# A nanobody against a Peptoniphilus DUF7249 protein

A lone aspartate sat on a helix among the leucines, phenylalanines and asparagines of this site on the target, a DUF7249 family protein from Peptoniphilus. Every structure and outcome described here was computed, and none was measured.

Target sequence: MKNTTYNGYKNYNTWNIALWISNNYNLYNLAVDFMNNFKGQAPYKKFIEFLELSNSKTPDNVKYIDNKLSYRELNSFMRDLI

Starting nanobody (VHH): QVQLVESGGGPVEAGGSLRLSCAASGRTLGAYLLAWFRQAPGKEREFLSVLEGYGGRASIADSVKGRFTMSRDPAKITVYLQMNGLKPEDTAVYYCAAFDVLKDLSPFIPEDYADWGQGTQVTVSS

The two are predicted to dock like this:
């Protein structure tokens, strides 16, 4: 399988997570605050752990922790918030 | 559902200080912010403070700004309300509440909170 993307992300699942973090006002503000204070290299999983969402899903039924996700893209997405 | 237990209330003289605690526990189905409200006799619940995130920054109501501060134990889901310079008009039942960031629109409105503690009474004498 060659590169298939969904709206500029590896797949639908990765895009869906970025969508929800960007478009929920409370979640977006929490993510920005997290990134202004986080000092590590892999912010996405730490953000999900901070919110206790590791066993949760987006409203579109996408797991926040899943081997389908591009964590590289989600970490880049998190860094671009600030 | 988040279970919330407040403690630390009681009688205090005007000008005094109290520190309220709220211990949170239970299963979490989404992200929660923890907040403090109070309700004086015959009045509606009033927003006091909410922790806004990872860095420990809080939004504080203008009516108590400079006197009340909110903090969190970084090791567990326990939040504190430090109340200094207490006045008789601070007499109220103080509530801890949990705001589901994924379902609710405003952390400042009591009707948008699903989970509440039992409350702890603070009585400030002159």
């Amino acid at each position: 399988m060659k590169n298939t993307t969904y709206n500029g992300y590896k797949n639908y699942n990765t895009w869906n997570i970025a969508l929800w973090i960007s478009n929920n006002y409370n979640l977006y503000n929490l993510a920005v605050d997290f990134m202004n204070n986080f000092k590590g290299q892999a912010p996405y999983k730490k953000f999900i752990e901070f919110l206790e969402l590791s066993n949760s899903k987006t409203p579109d039924n996408v797991k926040y922790i899943d081997n389908k996700l591009s964590y590289r893209e989600l970490n880049s997405f998190m860094r671009d918030l600030i | 559902q988040v279970q919330l237990v407040e403690s630390g209330g009681g009688p205090v003289e005007a000008g005094g200080s109290l520190r309220l605690s709220c211990a949170a526990s239970g299963r979490t189905l989404g992200a929660y912010l923890l907040a403090w409200f109070r309700q004086a006799p015959g009045k509606e619940r009033e927003f006091l403070s909410v922790l806004e995130g990872y860095g420990g920054r809080a939004s504080i109501a203008d009516s108590v700004k400079g006197r009340f501060t909110m903090s969190r134990d970084p090791a567990k889901i326990t939040v504190y309300l430090q109340m200094n310079g207490l006045k008789p008009e601070d007499t109220a039942v103080y509530y801890c509440a949990a705001f589901d960031v994924l379902k609710d629109l405003s952390p400042f409105i009591p009707e948008d909170y699903a989970d509440w503690g039992q409350g702890t009474q603070v009585t400030v004498s002159s």

Residues were numbered sequentially along each chain, not by an antibody scheme. In the starting model that aspartate, target Asp33, hydrogen-bonded to the binder's CDR2 backbone, while CDR1 rested on target Leu30 and Leu51 and CDR3 lay along target Asn24, Asn26 and Leu27. Each variant was made from the best design so far, called the parent, and compared with it.

## The CDR1 and CDR2 contacts

The complex with serine in place of binder Ala31 was predicted to be looser than the parent's. The CDR1 alanine had rested against target Leu51. The variant could not be placed on the target with confidence, so there were no new contacts to explain the loss. The starting design remained the parent.

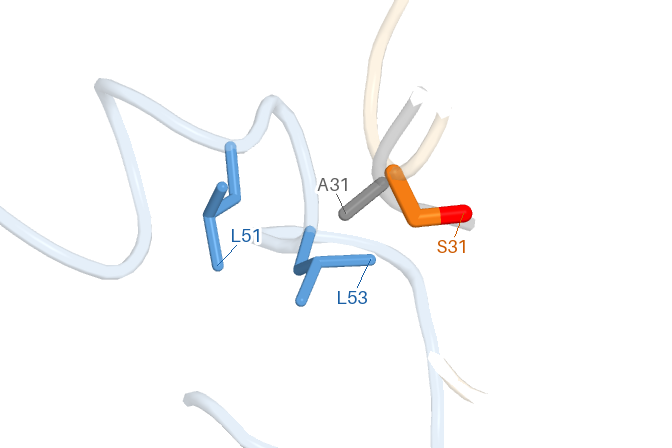
Serine in place of binder Ala31 near target Leu51 and Leu53, with the old side chain gray, the new one orange and target residues blue. Only one of the repeated predictions is pictured each time, with dashes for its possible hydrogen bonds; a bond that most other predictions lack is treated as absent in the text.

Serine in place of binder Gly55 was predicted to enhance affinity over the parent. Glycine had reached target Asp33 through its backbone alone. Serine kept that hydrogen bond and also bonded to the aspartate through its side chain. A small hydroxyl donor suits a carboxylate, which probably explained the gain in CDR2. Ser55 was carried forward.

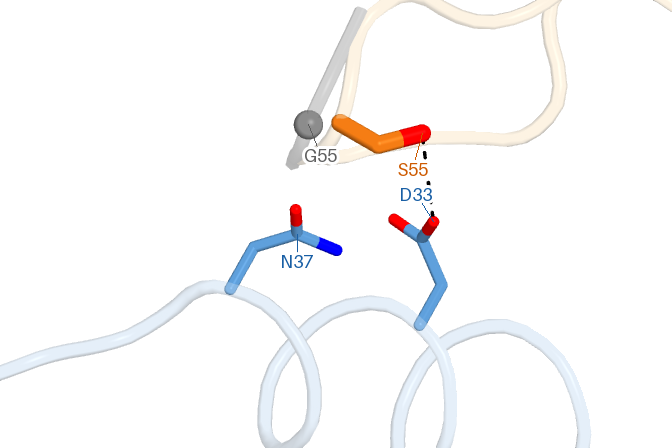
Serine in place of binder Gly55, beside target Asp33 and Asn37.

## CDR3 and the aromatic patch

Leucine in place of binder Lys103 was expected to improve binding. Both residues hydrogen-bonded to target Asn26 through the CDR3 backbone, and neither side chain made a direct contact. The mutation removed a flexible, charged group, but the contacts did not show why that would help. Leu103 was carried forward.

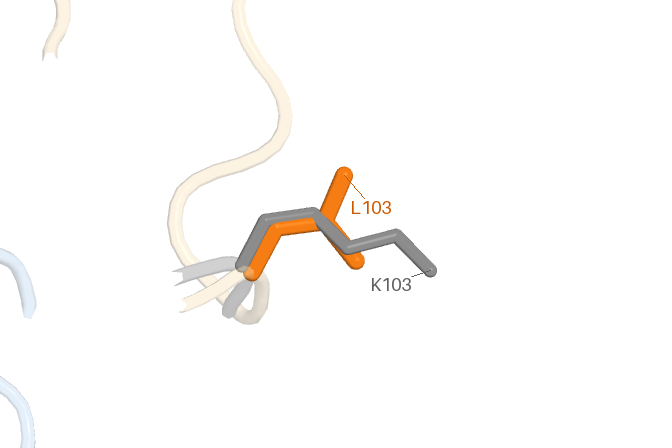
Leucine in place of binder Lys103, with no target residue near enough to draw.

When the binder received phenylalanine in place of Tyr54 and threonine in place of Phe99, modelled affinity fell sharply. Tyr54, in CDR2, had lain against target Phe34, Asn37, Phe38 and Phe50 with its backbone bonded to Asp33, and Phe99, in CDR3, had covered target Asn26. No reliable binding arrangement emerged, and the loss of the hydroxyl at 54 could not be separated from the loss of the ring at 99. Neither mutation was kept.

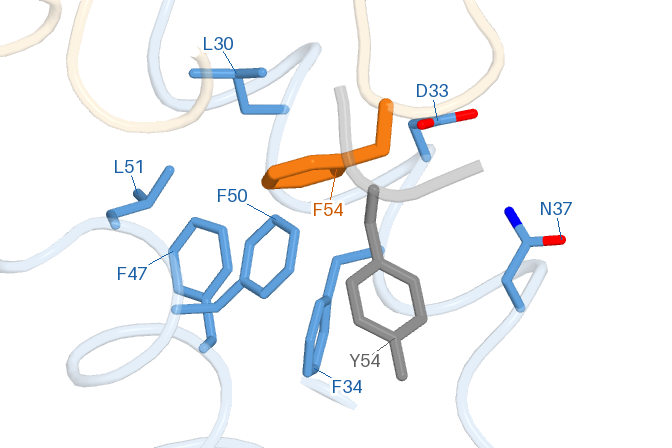
Phenylalanine in place of binder Tyr54, among target residues including Asp33, Phe34, Asn37 and Phe50.

Predicted affinity went far down with tryptophan in place of binder Tyr54 and phenylalanine in place of Leu102. The tyrosine had occupied the target's aromatic patch, while Leu102 had nestled against target Leu27 and Leu53 and bonded to Asn24 through its backbone. The variant's placement was uncertain. Both replacements were bulkier, so crowding at either site was possible, and both were dropped.

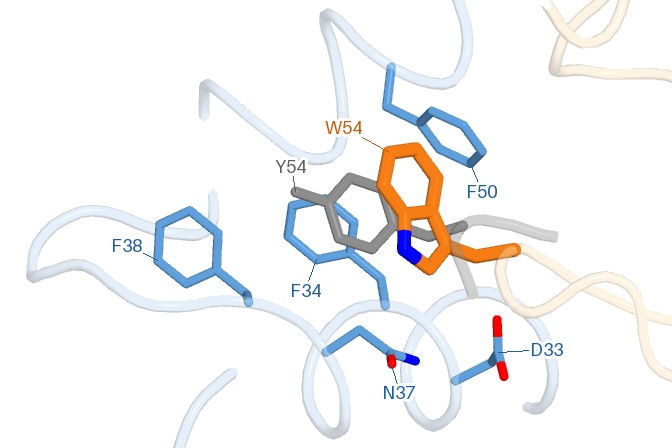
Tryptophan in place of binder Tyr54, with target Asp33, Phe34, Asn37, Phe38 and Phe50.

With phenylalanine in place of binder Leu105, the complex was predicted to be much looser than the parent's. This CDR3 position hydrogen-bonded to target Asn26 through its backbone before and after, and the ring found no partner. The contacts left so large a loss unexplained. Leu105 stayed.

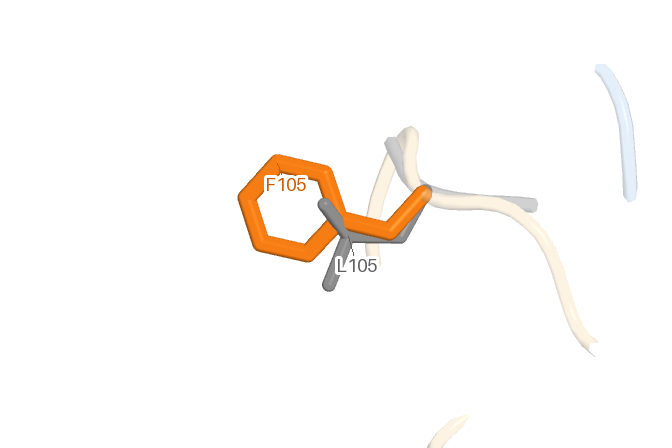
Phenylalanine in place of binder Leu105, with no target residue close enough to show.

## Around target Leu51 and Asn26

Arginine in place of binder Thr28, together with serine in place of Ala31, was predicted to enhance affinity greatly over the parent. Thr28 had only grazed target Glu52, whereas the longer arginine lay against it, plausibly helped by their opposite charges. Ser31 retained the alanine's backbone-to-backbone hydrogen bond with target Leu51 and added packing against Leu51 and Leu53.

The same serine had been unfavorable alone, which pointed toward the arginine. That earlier parent had lacked Ser55 and Leu103, however, so the credit could not be assigned cleanly. Both CDR1 mutations were carried forward.

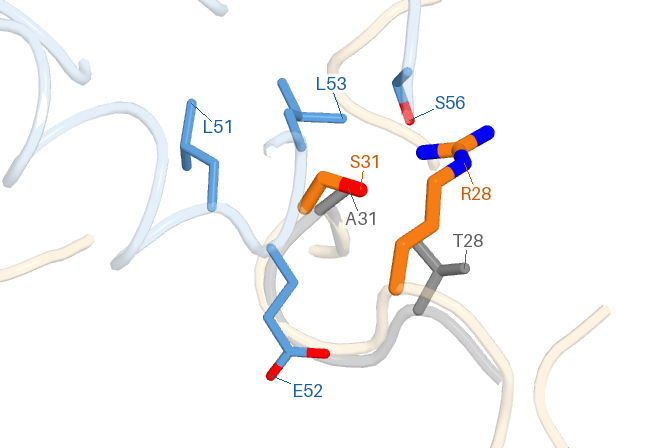
Arginine in place of binder Thr28 and serine in place of Ala31, with target Leu51, Glu52, Leu53 and Ser56.

Asparagine in place of binder Ser31 was expected to weaken binding. The backbone bond to target Leu51 survived, and the amide added hydrogen bonds to the target backbone at Leu51 and Glu52. But the serine's packing disappeared, and binder Arg28 and Leu29 lost their hold on target Glu52. The larger side chain seemed to gain its bonds at the expense of the loop's fit. Ser31 stayed.

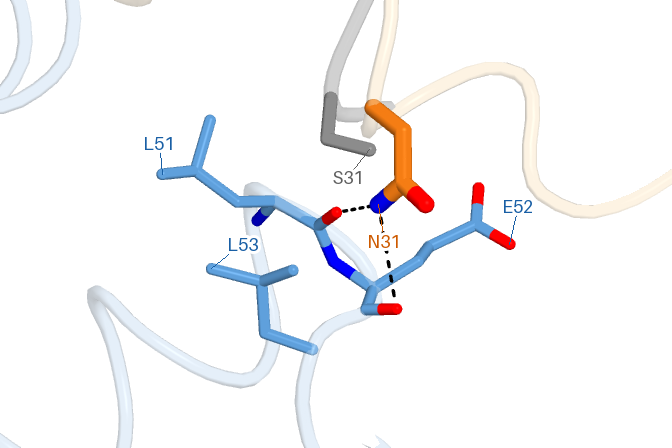
Asparagine in place of binder Ser31, beside target Leu51, Glu52 and Leu53.

When tyrosine was put in place of binder Phe99, computed affinity fell steeply. The ring still covered target Asn26 and now hydrogen-bonded to it, and binder Val101 also came against that asparagine. Meanwhile, binder Leu103 lost its backbone bond to the same residue. The added hydroxyl may have competed with the CDR3 backbone for Asn26. The mutation was discarded.

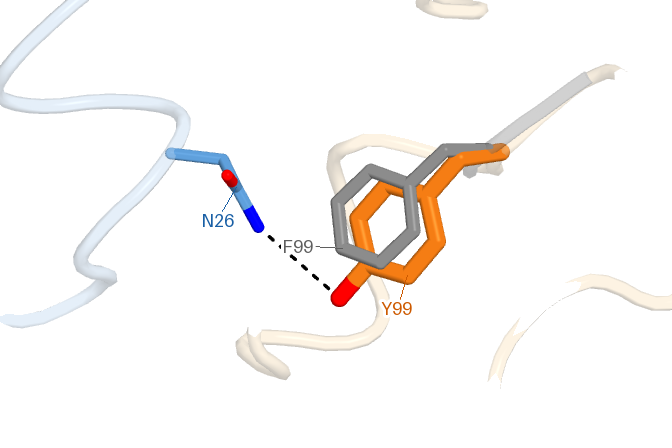
Tyrosine in place of binder Phe99, next to target Asn26.

Predicted affinity dropped far below the parent's with arginine in place of binder Ser31 and phenylalanine in place of Leu103. Arg31 reached a hydrogen bond with target Ser56 but stopped packing against Leu51, while Phe103 kept the backbone bond to target Asn26. Binder Asp104 gained contacts with target Asn24 and Tyr25, yet binder Leu29 and Val101 lost backbone bonds, and the binder's own Glu52 approached the like-charged target Asp33. Either mutation could have driven this rearrangement, and neither was kept.

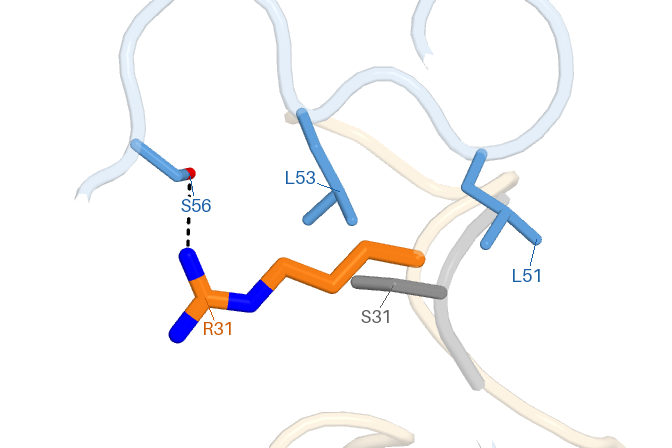
Arginine in place of binder Ser31, with target Leu51, Leu53 and Ser56.

## Around target Phe50 and the neighboring leucines

The complex bearing arginine in place of both binder Gly53 and Tyr54 was predicted to be far looser than the parent's. The glycine had sat just within reach of target Leu30, Asp33 and Phe50, beside the tyrosine on the aromatic patch. The variant had no dependable placement. Long, charged side chains probably suited this largely hydrophobic surface poorly, despite the nearby aspartate. The parent was retained.

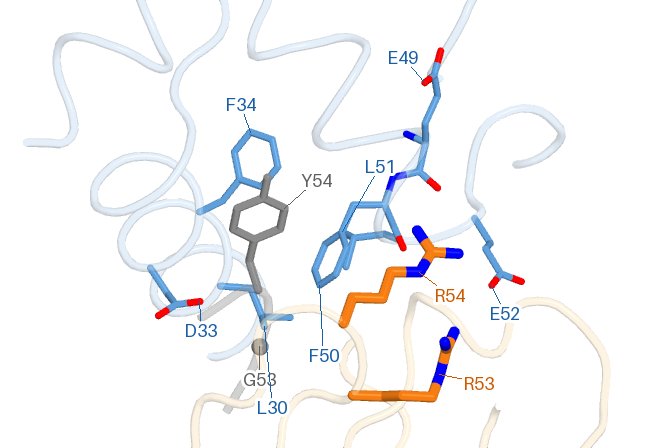
Arginines in place of binder Gly53 and Tyr54, laid onto the parent's pose, near target residues including Leu30, Asp33, Phe34 and Phe50.

Phenylalanine in place of binder Gly30, with isoleucine in place of binder Glu52, was predicted to reduce affinity. Phe30 lay against target Phe50 but lacked the glycine's backbone bond to target Glu52, and Ile52 only brushed target Asn29 and Leu30. Binder Arg28, Ser31 and Leu33 picked up contacts, but Leu29 and Ser31 lost the hydrogen bonds made by their backbones. The new packing apparently did not repay the disturbance to CDR1, and both mutations were dropped.

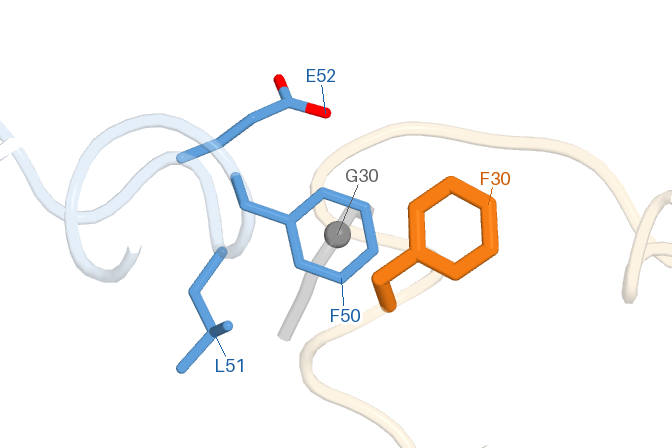
Phenylalanine in place of binder Gly30, with target Phe50, Leu51 and Glu52.

Tyrosine in place of binder Leu102 was expected to weaken binding severely. It kept the contacts with target Asn24 and Leu27 but left Leu53, extending to Pro59 and hydrogen-bonding to Tyr64. Although binder Asp104 and Ser106 gained contacts with target Tyr25, binder Arg28 and Ser31 lost packing, Val101 lost its backbone bond, and binder Glu52 neared target Asp33. The long ring may have shifted the binder out of a fit that leucine allowed. Leu102 stayed.

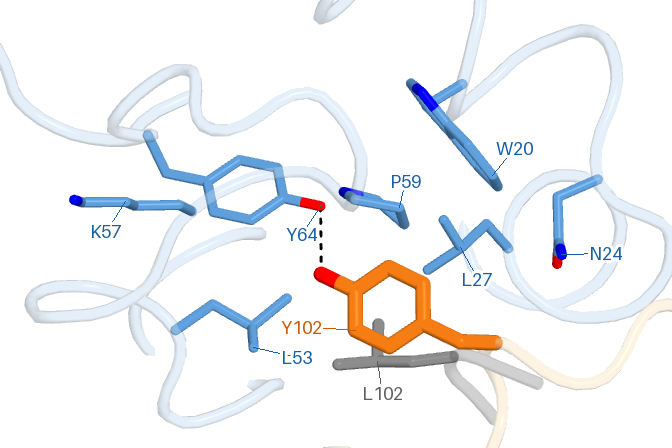
Tyrosine in place of binder Leu102, among target residues including Leu27, Leu53, Pro59 and Tyr64.

When the binder took lysine in place of Leu33 and alanine in place of Gly53, modelled affinity fell a long way. Leu33, in CDR1, had leaned on target Leu30, whereas lysine merely skimmed target Asn26. Ala53 now met Leu30, but CDR1's bonds to target Leu51 and Glu52 were rearranged, and binder Glu52 drew near target Asp33. Either a charge beside a hydrophobic surface or a methyl in a tight space could have been responsible. Neither was kept.

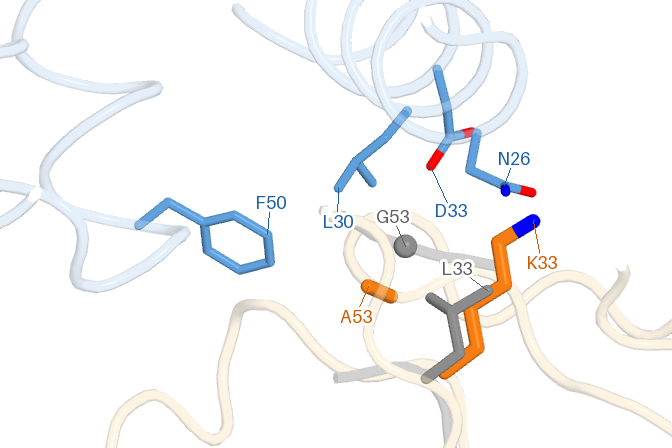
Lysine in place of binder Leu33 and alanine in place of Gly53, with target Asn26, Leu30, Asp33 and Phe50.

Predicted affinity went up for the variant with leucine in place of binder Phe99 and alanine in place of Val101. Leu99 scarcely reached target Asn26, and Ala101 gave up packing against target Leu30 while keeping its backbone bond to Asn24. Binder Leu33 now lay against Asn26, and binder Glu52 came close to target Asp33. Smaller side chains may have let CDR3 settle more easily, though the contacts alone did not explain the gain. The pair was carried forward.

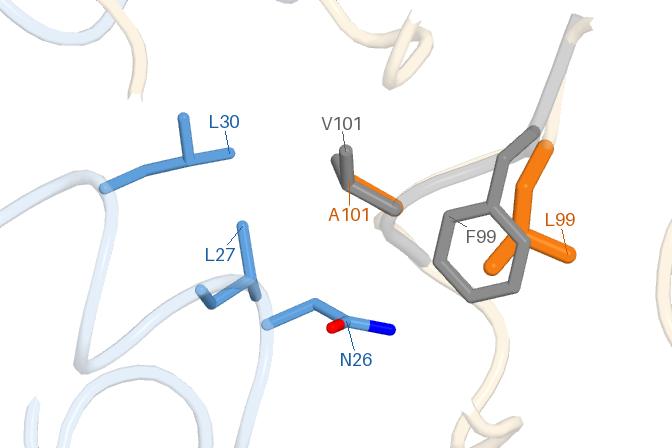
Leucine in place of binder Phe99 and alanine in place of Val101, with target Asn26, Leu27 and Leu30.

The complex with arginine in place of binder Leu29 and alanine in place of Leu102 was predicted to be much looser than the parent's. Arg29 lost the backbone bond to target Glu52 and made only glancing contacts. Ala102 still touched target Leu53 but released Leu27 and Asn24. Binder Leu103 switched its backbone bond from target Asn26 to Asn24, and binder Tyr54 left target Phe38. New contacts with target Trp20 and Tyr25, and relief of the repulsion at Asp33, apparently did not compensate. Neither mutation was tested alone, and both were discarded.

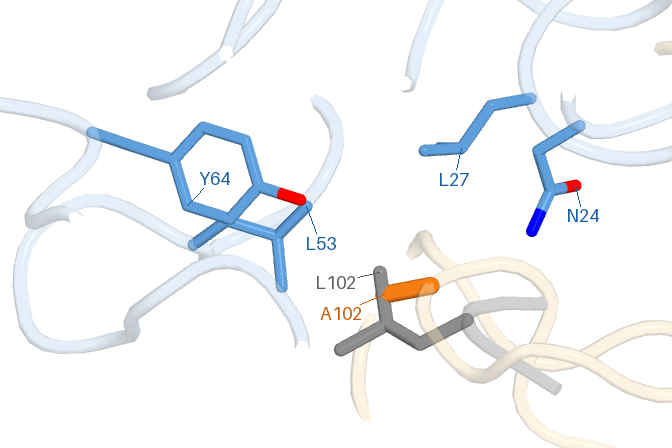
Alanine in place of binder Leu102, with target Asn24, Leu27, Leu53 and Tyr64.

## The whole interface

The best design carried Arg28, Ser31, Ser55, Leu99, Ala101 and Leu103. It was predicted to bind far more tightly than the starting nanobody, and its interface was modelled with confidence.

Final sequence: QVQLVESGGGPVEAGGSLRLSCAASGRRLGSYLLAWFRQAPGKEREFLSVLEGYSGRASIADSVKGRFTMSRDPAKITVYLQMNGLKPEDTAVYYCAALDALLDLSPFIPEDYADWGQGTQVTVSS

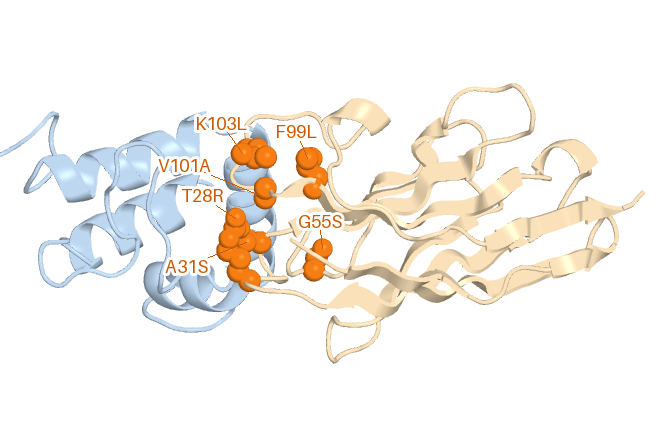
The final complex, with the target pale blue, the binder pale orange and the side chains that differ from the start as orange spheres.

The predictions favored a binder whose loop backbones hydrogen-bonded to target Asn24, Asn26, Asp33, Leu51 and Glu52. In CDR1, they favored arginine at 28 against target Glu52, paired with a small serine at 31, while hydrophobic Leu33 covered target Leu30. In CDR2, they favored a small hydroxyl donor at 55 for target Asp33. Binder Tyr54 held the aromatic patch beside Gly53, and every variant altering either fared much worse, though always with another mutation present. In CDR3, they favored leucine at 102 against target Leu27 and Leu53, leucines at 103 and 105, and the smaller aliphatic pair at 99 and 101.

They disfavored larger side chains at binder position 31, tyrosine at 99 or 102, phenylalanine at 105, and variants that brought positive charge to the hydrophobic center. Several variants gained side-chain hydrogen bonds while losing existing backbone bonds, and that trade consistently came with lower predicted affinity.